The target is a copper chaperone from Xanthomonadaceae, or possibly one domain of it. The site is largely helical, with exposed hydrophobic side chains set among charged ones and loops at the edges. The binder is a 119-residue nanobody, and both chains are numbered sequentially rather than by an antibody scheme.

Target sequence: MQLEFTIHAGTTRPDLAAVEGALLEFDPSALIDTDAASGNLRIWANASELELSLLLAKAGYPVPVSRIERMPSVCCGGCSG

Starting nanobody: QVQLQESGGGLVQAGGSLRLSCAASGIIIKYGIMAWYRQTPGKQRERIAIILMAGNTNYVDSVKGRFTISRDDAKNTMYLQMNSLIPEDTAVYYCNLESLENLEFLDFWGRGTQVTVSS

The two are predicted to dock like this:
């Protein structure tokens, strides 16, 4: 099952294509998005925070594990089904 | 100094098996992501199997069910068990280790080992 992560990169604007490329090398089903309001990265992947830190560094955006927040892994509030 | 040393390659008949090993020195594989790649003449190098720090594995479709990647962190060694080999598996096989040191991405490769599958 994929986990959801929020990467608190501040005002840095990573190249999503580069990050996505690195993620897909490890998890072909991985997804990445940006939160337009905050500019944070959102990543859905079957990986640990340490692996994500490595993958982000590979893409040129080194981020310490302390800036990687694991979101609750259950479905969204009010899920039907 | 970091070194990755592949072994176990060679010539094998179609339908046969080989086990490749990749022994690491100068670095601990436990905290890294490891993979096997292969390259055939005239094609780009292809990652065929990957094993994450937590042990999750992924394979390209062409090797699923025939190849098994594994790691023995106590021996600092990764393996590729290759079963039901076919001539299309003929390639140079490379060991890869990716790691992070002080937020710096580090990427290490072995020299490669030739696998030749005869029909």

Every structure and outcome here is computed, and none is measured. The target's helices present E25, F26 and much of the stretch from L50 to K58, bordered by loop residues including P28, N46 and P64. The nanobody's CDR1 and CDR2 gather around target F26 and E51, its CDR3 runs from target S53 toward P64, and its framework R47 reaches target E25. All edits are to the binder.

We begin with N56→R in CDR2, where the asparagine hydrogen-bonds to target N46. Against the starting design, the edit is predicted to give a better binder, and it becomes the current lead. The arginine lies against N46 and hydrogen-bonds to the target backbone at both F26 and N46. Its length and its several donors probably let it bridge the two segments.

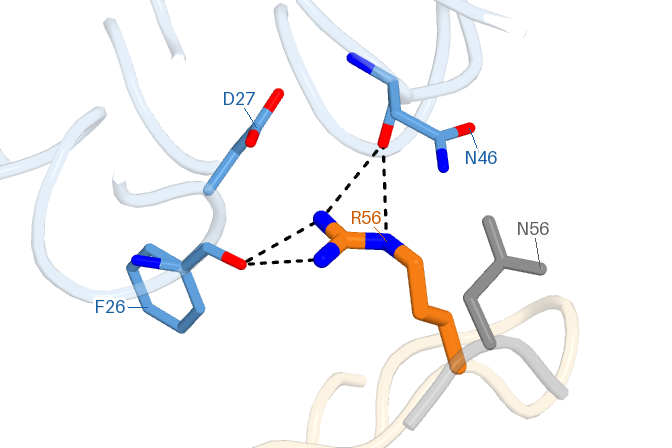
N56→R beside target F26, D27 and N46, with the old side chain in gray, the new one in orange and the target in blue. The close-ups each come from a single predicted structure, whose polar contacts are dashed; some don't hold up in repeat predictions, and the text doesn't count them.

R56→Y puts an aromatic ring in place of that bridging arginine. The nanobody is now predicted to bind less readily, so R56 stays. Tyrosine still rests on target N46 but makes neither backbone hydrogen bond, and binder M53 loses touch with target L54. Packing alone seems a poor substitute for the polar contacts.

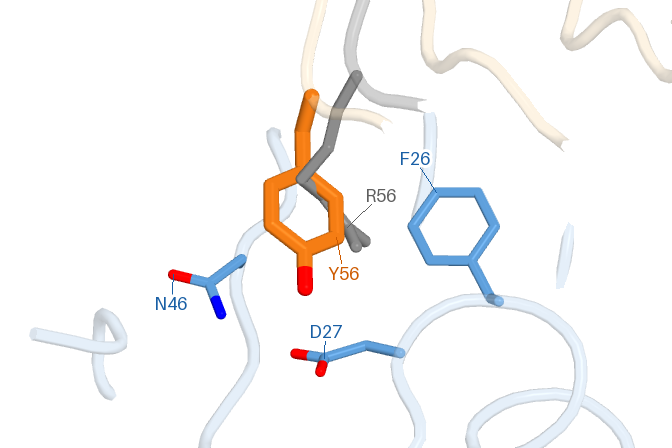
R56→Y with target F26, D27 and N46.

In CDR3, F105→W enlarges a ring that lies across target L54, A57 and K58. The modelled complex appears far less stable than the current lead. The variant has no reliable placement, so there are no new contacts to read, though the indole may be too large for this patch of helix.

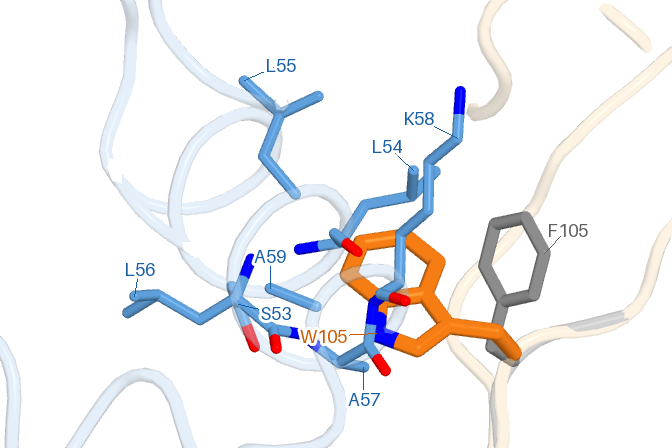
F105→W laid onto the earlier pose, with target residues S53 through A59.

The next round combines M53→W/L103→W. In CDR2, M53 packs against target L50, E51 and L54 and hydrogen-bonds to E51 through its own backbone, while L103 in CDR3 sits on target P64. The computed verdict is strongly detrimental. The binding mode becomes uncertain, and either tryptophan, or both, could be responsible.

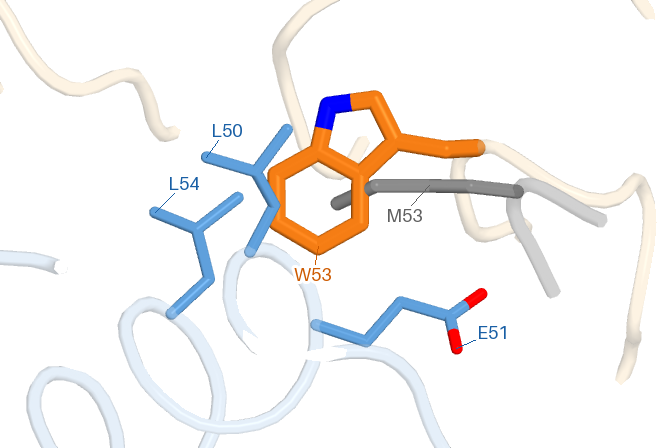
M53→W with target L50, E51 and L54.

S99→G removes a CDR3 side chain that only grazes target L54. Predicted binding is essentially unchanged, and the current lead keeps its serine. Glycine grazes L54 too, which suggests that the hydroxyl contributes little.

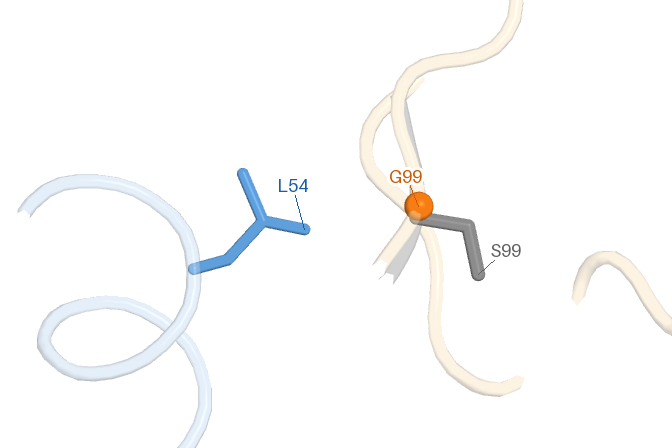
S99→G next to target L54.

N58→S shortens a CDR2 residue that hydrogen-bonds to the backbone of target F26. The nanobody is expected to bind about as before, and the edit is not kept. Serine makes no lasting contact with the target, so that bond looks dispensable, perhaps because binder R56 also engages the F26 backbone.

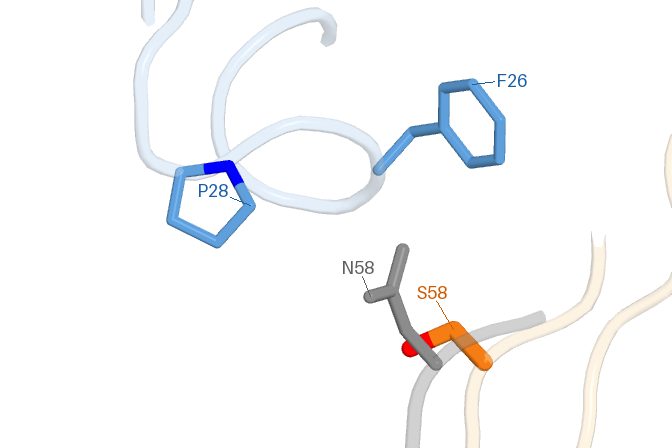
N58→S near target F26 and P28.

L52→Y changes the CDR2 leucine that packs against target F26 and E51. With it, the modelled complex looks much less stable than the current lead. No trustworthy pose emerges. A plausible reading is that there is too little room between those target residues for a rigid ring.

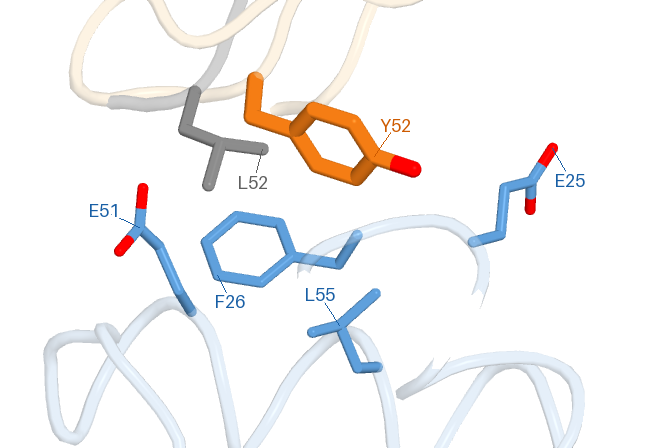
L52→Y with target E25, F26, E51 and L55.

I33→V trims a single carbon from a CDR1 side chain that touches target F26, L54 and L55. The prediction judges this severely detrimental, and the nanobody no longer docks convincingly. That is a large response to a conservative edit, and it suggests that isoleucine's full reach is needed to fill this hydrophobic cluster.

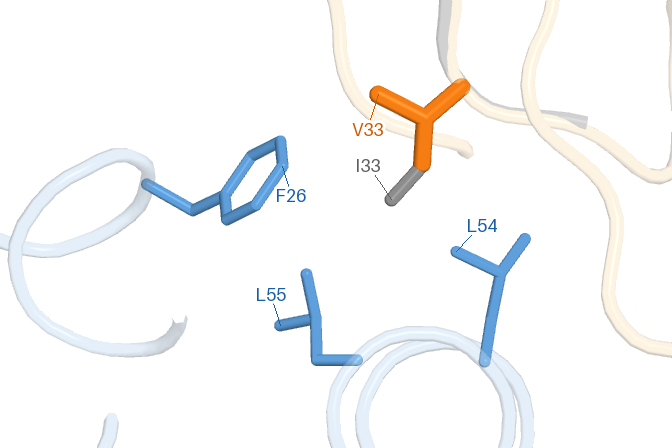
I33→V laid onto the earlier pose, with target F26, L54 and L55.

Y31→L/R56→L alters a CDR1 tyrosine that brushes target L54, along with the arginine bonded to the target backbone at F26 and N46. The pair is predicted to make a poorer binder than the current lead. L31 has no consistent contact, and L56 leans on N46 without hydrogen bonds. That echoes the tyrosine at 56, although the two edits cannot be separated here.

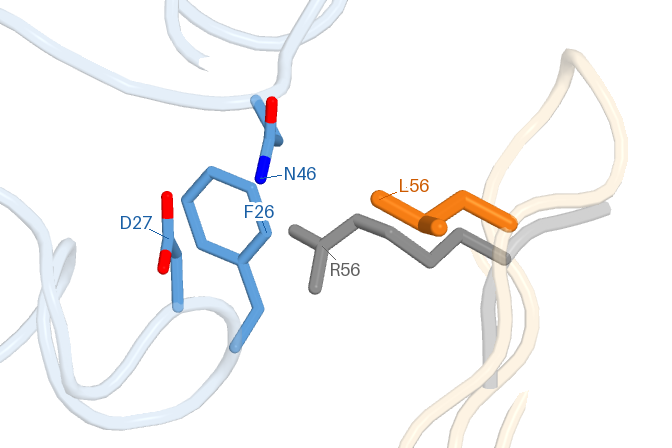
R56→L with target F26, D27 and N46.

L103→F makes the CDR3 residue on target P64 aromatic. The nanobody is now modelled as binding less readily, and leucine stays. Rings often stack well on proline, and this one does still pack on P64, so the contacts leave the decline unexplained.

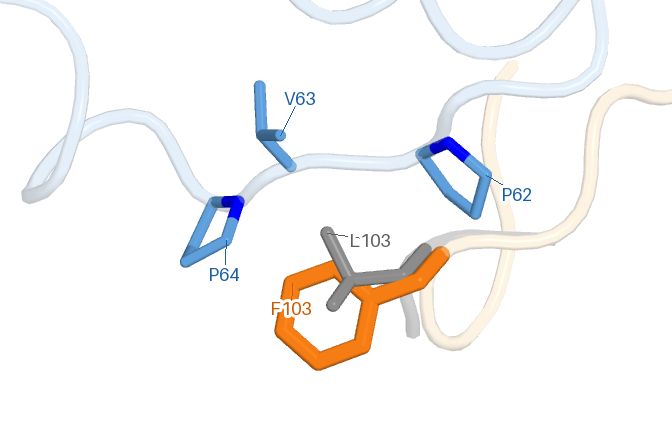
L103→F against target P62, V63 and P64.

L52→S puts a small polar residue where leucine meets target F26 and E51. The computed complex appears more stable, and this variant becomes the current lead. Serine keeps the F26 contact but no longer packs on E51, and binder M53 comes away from target L54. Fewer contacts can evidently be better, perhaps because leucine crowds the glutamate and shields its charge from water.

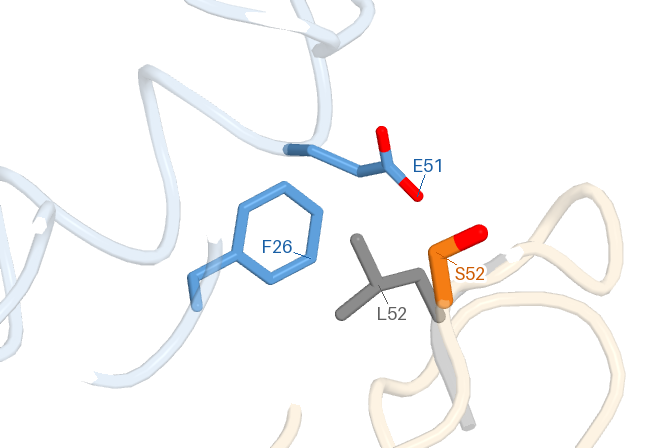
L52→S with target F26 and E51.

I33→P/S52→Y replaces both the isoleucine on target F26, L54 and L55 and the new serine on F26. The predicted effect is heavily detrimental, with no dependable pose. Tyrosine at 52 and a smaller residue at 33 have each been damaging alone, and proline also constrains the backbone, so either edit could account for it.

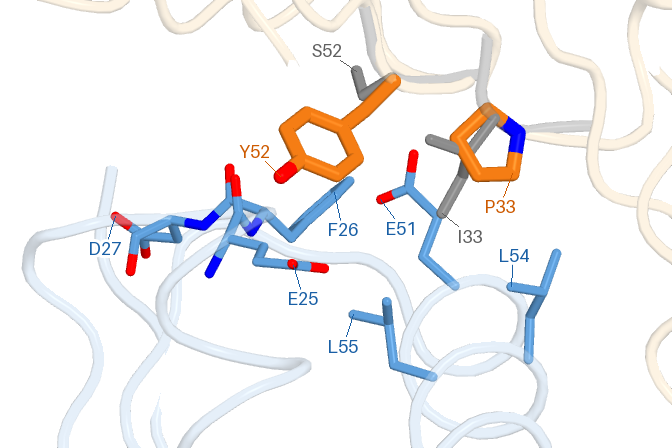
I33→P/S52→Y laid onto the earlier pose, with target F26, E51, L54, L55 and nearby residues.

F105→K exchanges the ring on target L54, A57 and K58 for a flexible, positively charged chain. Against the current lead, this is predicted to leave a far poorer binder. Its placement is unresolved, but lysine would presumably give up the flat hydrophobic face and bring a like charge close to K58.

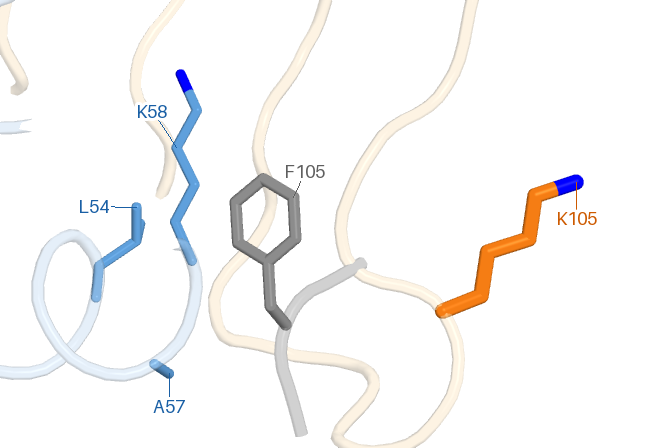
F105→K laid onto the earlier pose, with target L54, A57 and K58.

S52→M puts a long hydrophobic side chain in place of the serine touching target F26. The nanobody is expected to bind less readily, so serine remains. Methionine packs on both F26 and E51, binder M53 regains target L54, and the backbone of binder A54 hydrogen-bonds to E51. Despite these additions, the packing resembles that of leucine, reinforcing the idea that bulk beside E51 is costly.

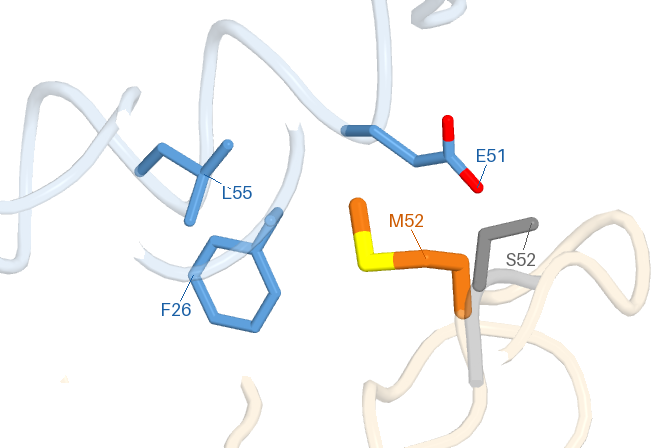
S52→M with target F26, E51 and L55.

M53→W now comes alone, at a methionine that packs on target L50 and E51 and bonds to E51 through its backbone. The modelled complex appears far less stable than the current lead. Tryptophan still touches both residues, but the hydrogen bond is gone. The bulky ring may displace the CDR2 backbone, which could also explain the earlier double-tryptophan result.

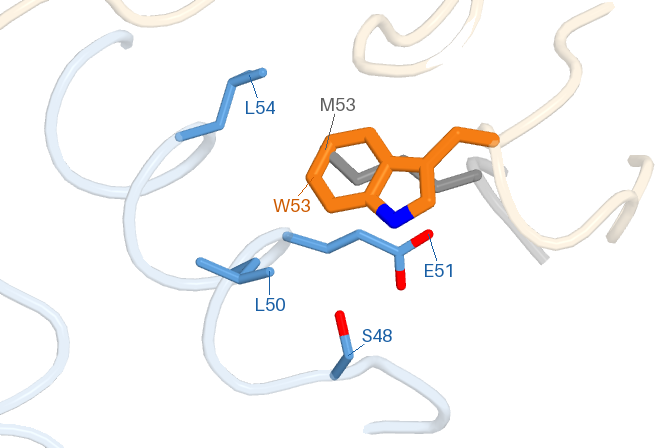
M53→W with target S48, L50, E51 and L54.

S52→D keeps the residue on target F26 fairly small but makes it acidic. The computed verdict is sharply detrimental, and no clear binding mode survives. Repulsion from target E51 is the likely cause, so small size alone does not seem sufficient here.

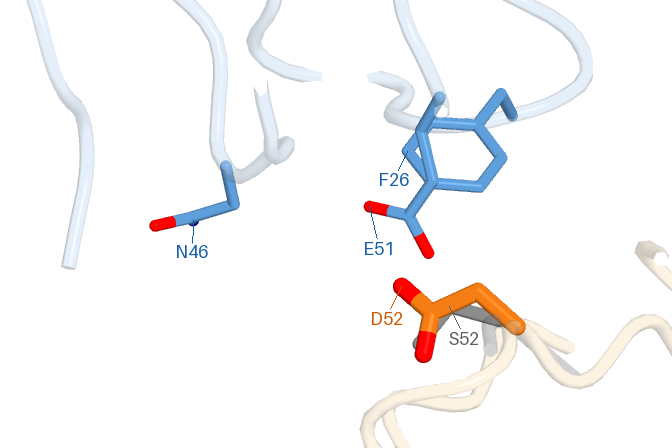
S52→D laid onto the earlier pose, with target F26, N46 and E51.

S99→W/L100→F enlarges adjacent CDR3 residues, the serine skimming target L54 and the leucine on target S53 and L54. Together they are predicted to give a poorer binder than the current lead. W99 still only skims L54, whereas F100 keeps leucine's contacts and adds target A57 and P62. Binder I33 also picks up target E51, and binder L103 reaches target V63. The broader footprint does not explain the loss, and neither edit can be singled out.

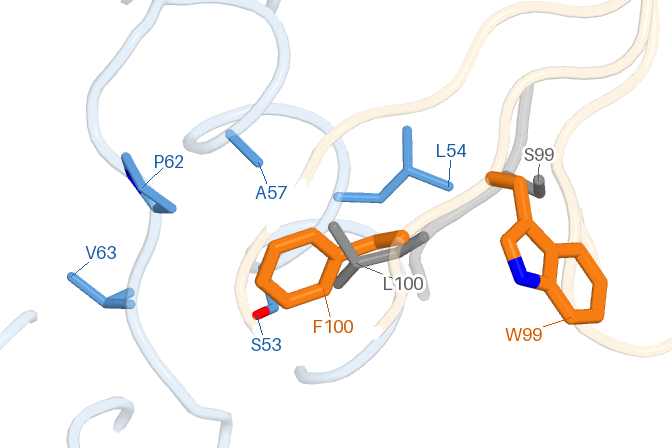
S99→W/L100→F with target S53, L54, A57, P62 and V63.

R56→Y returns, this time with serine at 52. In the current lead, the arginine packs on target F26 and N46 and hydrogen-bonds to the N46 backbone. The variant is predicted to bind less readily. Tyrosine again retains only the packing on N46, so the preference for arginine holds in both backgrounds.

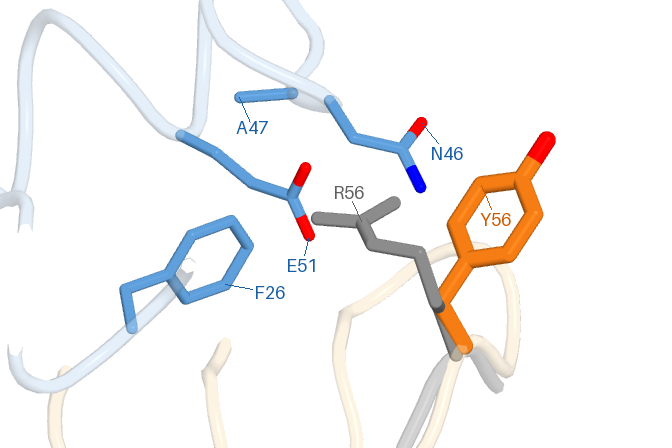
R56→Y with target F26, N46, A47 and E51.

N58→D/F105→Y changes a CDR2 asparagine that now just brushes target F26 and P28, and adds a hydroxyl to the ring on target L54, A57 and K58. The modelled complex appears more stable, and both edits are carried forward. D58 only grazes P28, while Y105 keeps the same partners as phenylalanine. Elsewhere, binder I33 loses target L55, and binder R47 loses its packing and salt bridge with target E25. The contacts do not account for the gain, and neither edit can be credited alone.

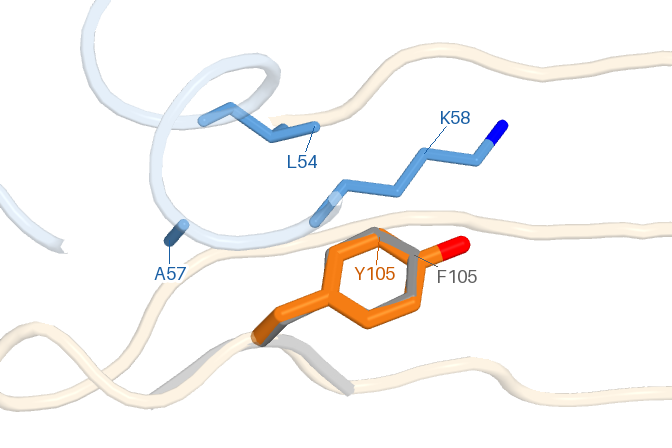
F105→Y with target L54, A57 and K58.

That variant is the best design of the run. It carries L52→S/N56→R/N58→D/F105→Y, has a confidently modelled interface, and is predicted to bind far better than the starting nanobody.

Final sequence: QVQLQESGGGLVQAGGSLRLSCAASGIIIKYGIMAWYRQTPGKQRERIAIISMAGRTDYVDSVKGRFTISRDDAKNTMYLQMNSLIPEDTAVYYCNLESLENLEYLDFWGRGTQVTVSS

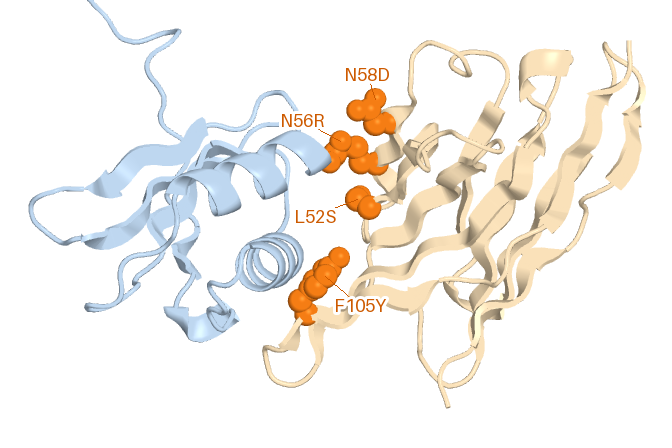
The whole final complex, with the target in pale blue, the binder in pale orange and the side chains that differ from the start as orange spheres.

For this target, the predictions favor closely fitted hydrophobic side chains over F26 and L54. Binder position 33 wants isoleucine, with even valine apparently too short. Position 105 wants a six-membered aromatic ring across target L54, A57 and K58, either phenylalanine or, as tested alongside D58, tyrosine. Methionine at 53 covers target L50 and E51 while its backbone bonds to E51, and leucines at 100 and 103 cover target S53, L54 and P64.

Around that core, the models favor specific polar contacts. Binder position 52 prefers small, uncharged serine, which in the final model touches target F26 and hydrogen-bonds to E51. Position 56 prefers arginine, long enough to donate to the target backbone. Binder E98 forms a salt bridge with target K58, and binder R47 bonds to the backbone of target E25, though neither was varied. Binder positions 58 and 99 seem to contribute little direct contact, and each tolerates a smaller residue.

The predictions argue against tryptophan at binder positions 53 and 105, tyrosine at 52 and 56, and phenylalanine at 103. They also disfavor like charges, whether an acid beside target E51 or a lysine beside target K58. Fit appears to matter more at this site than the amount of surface touched.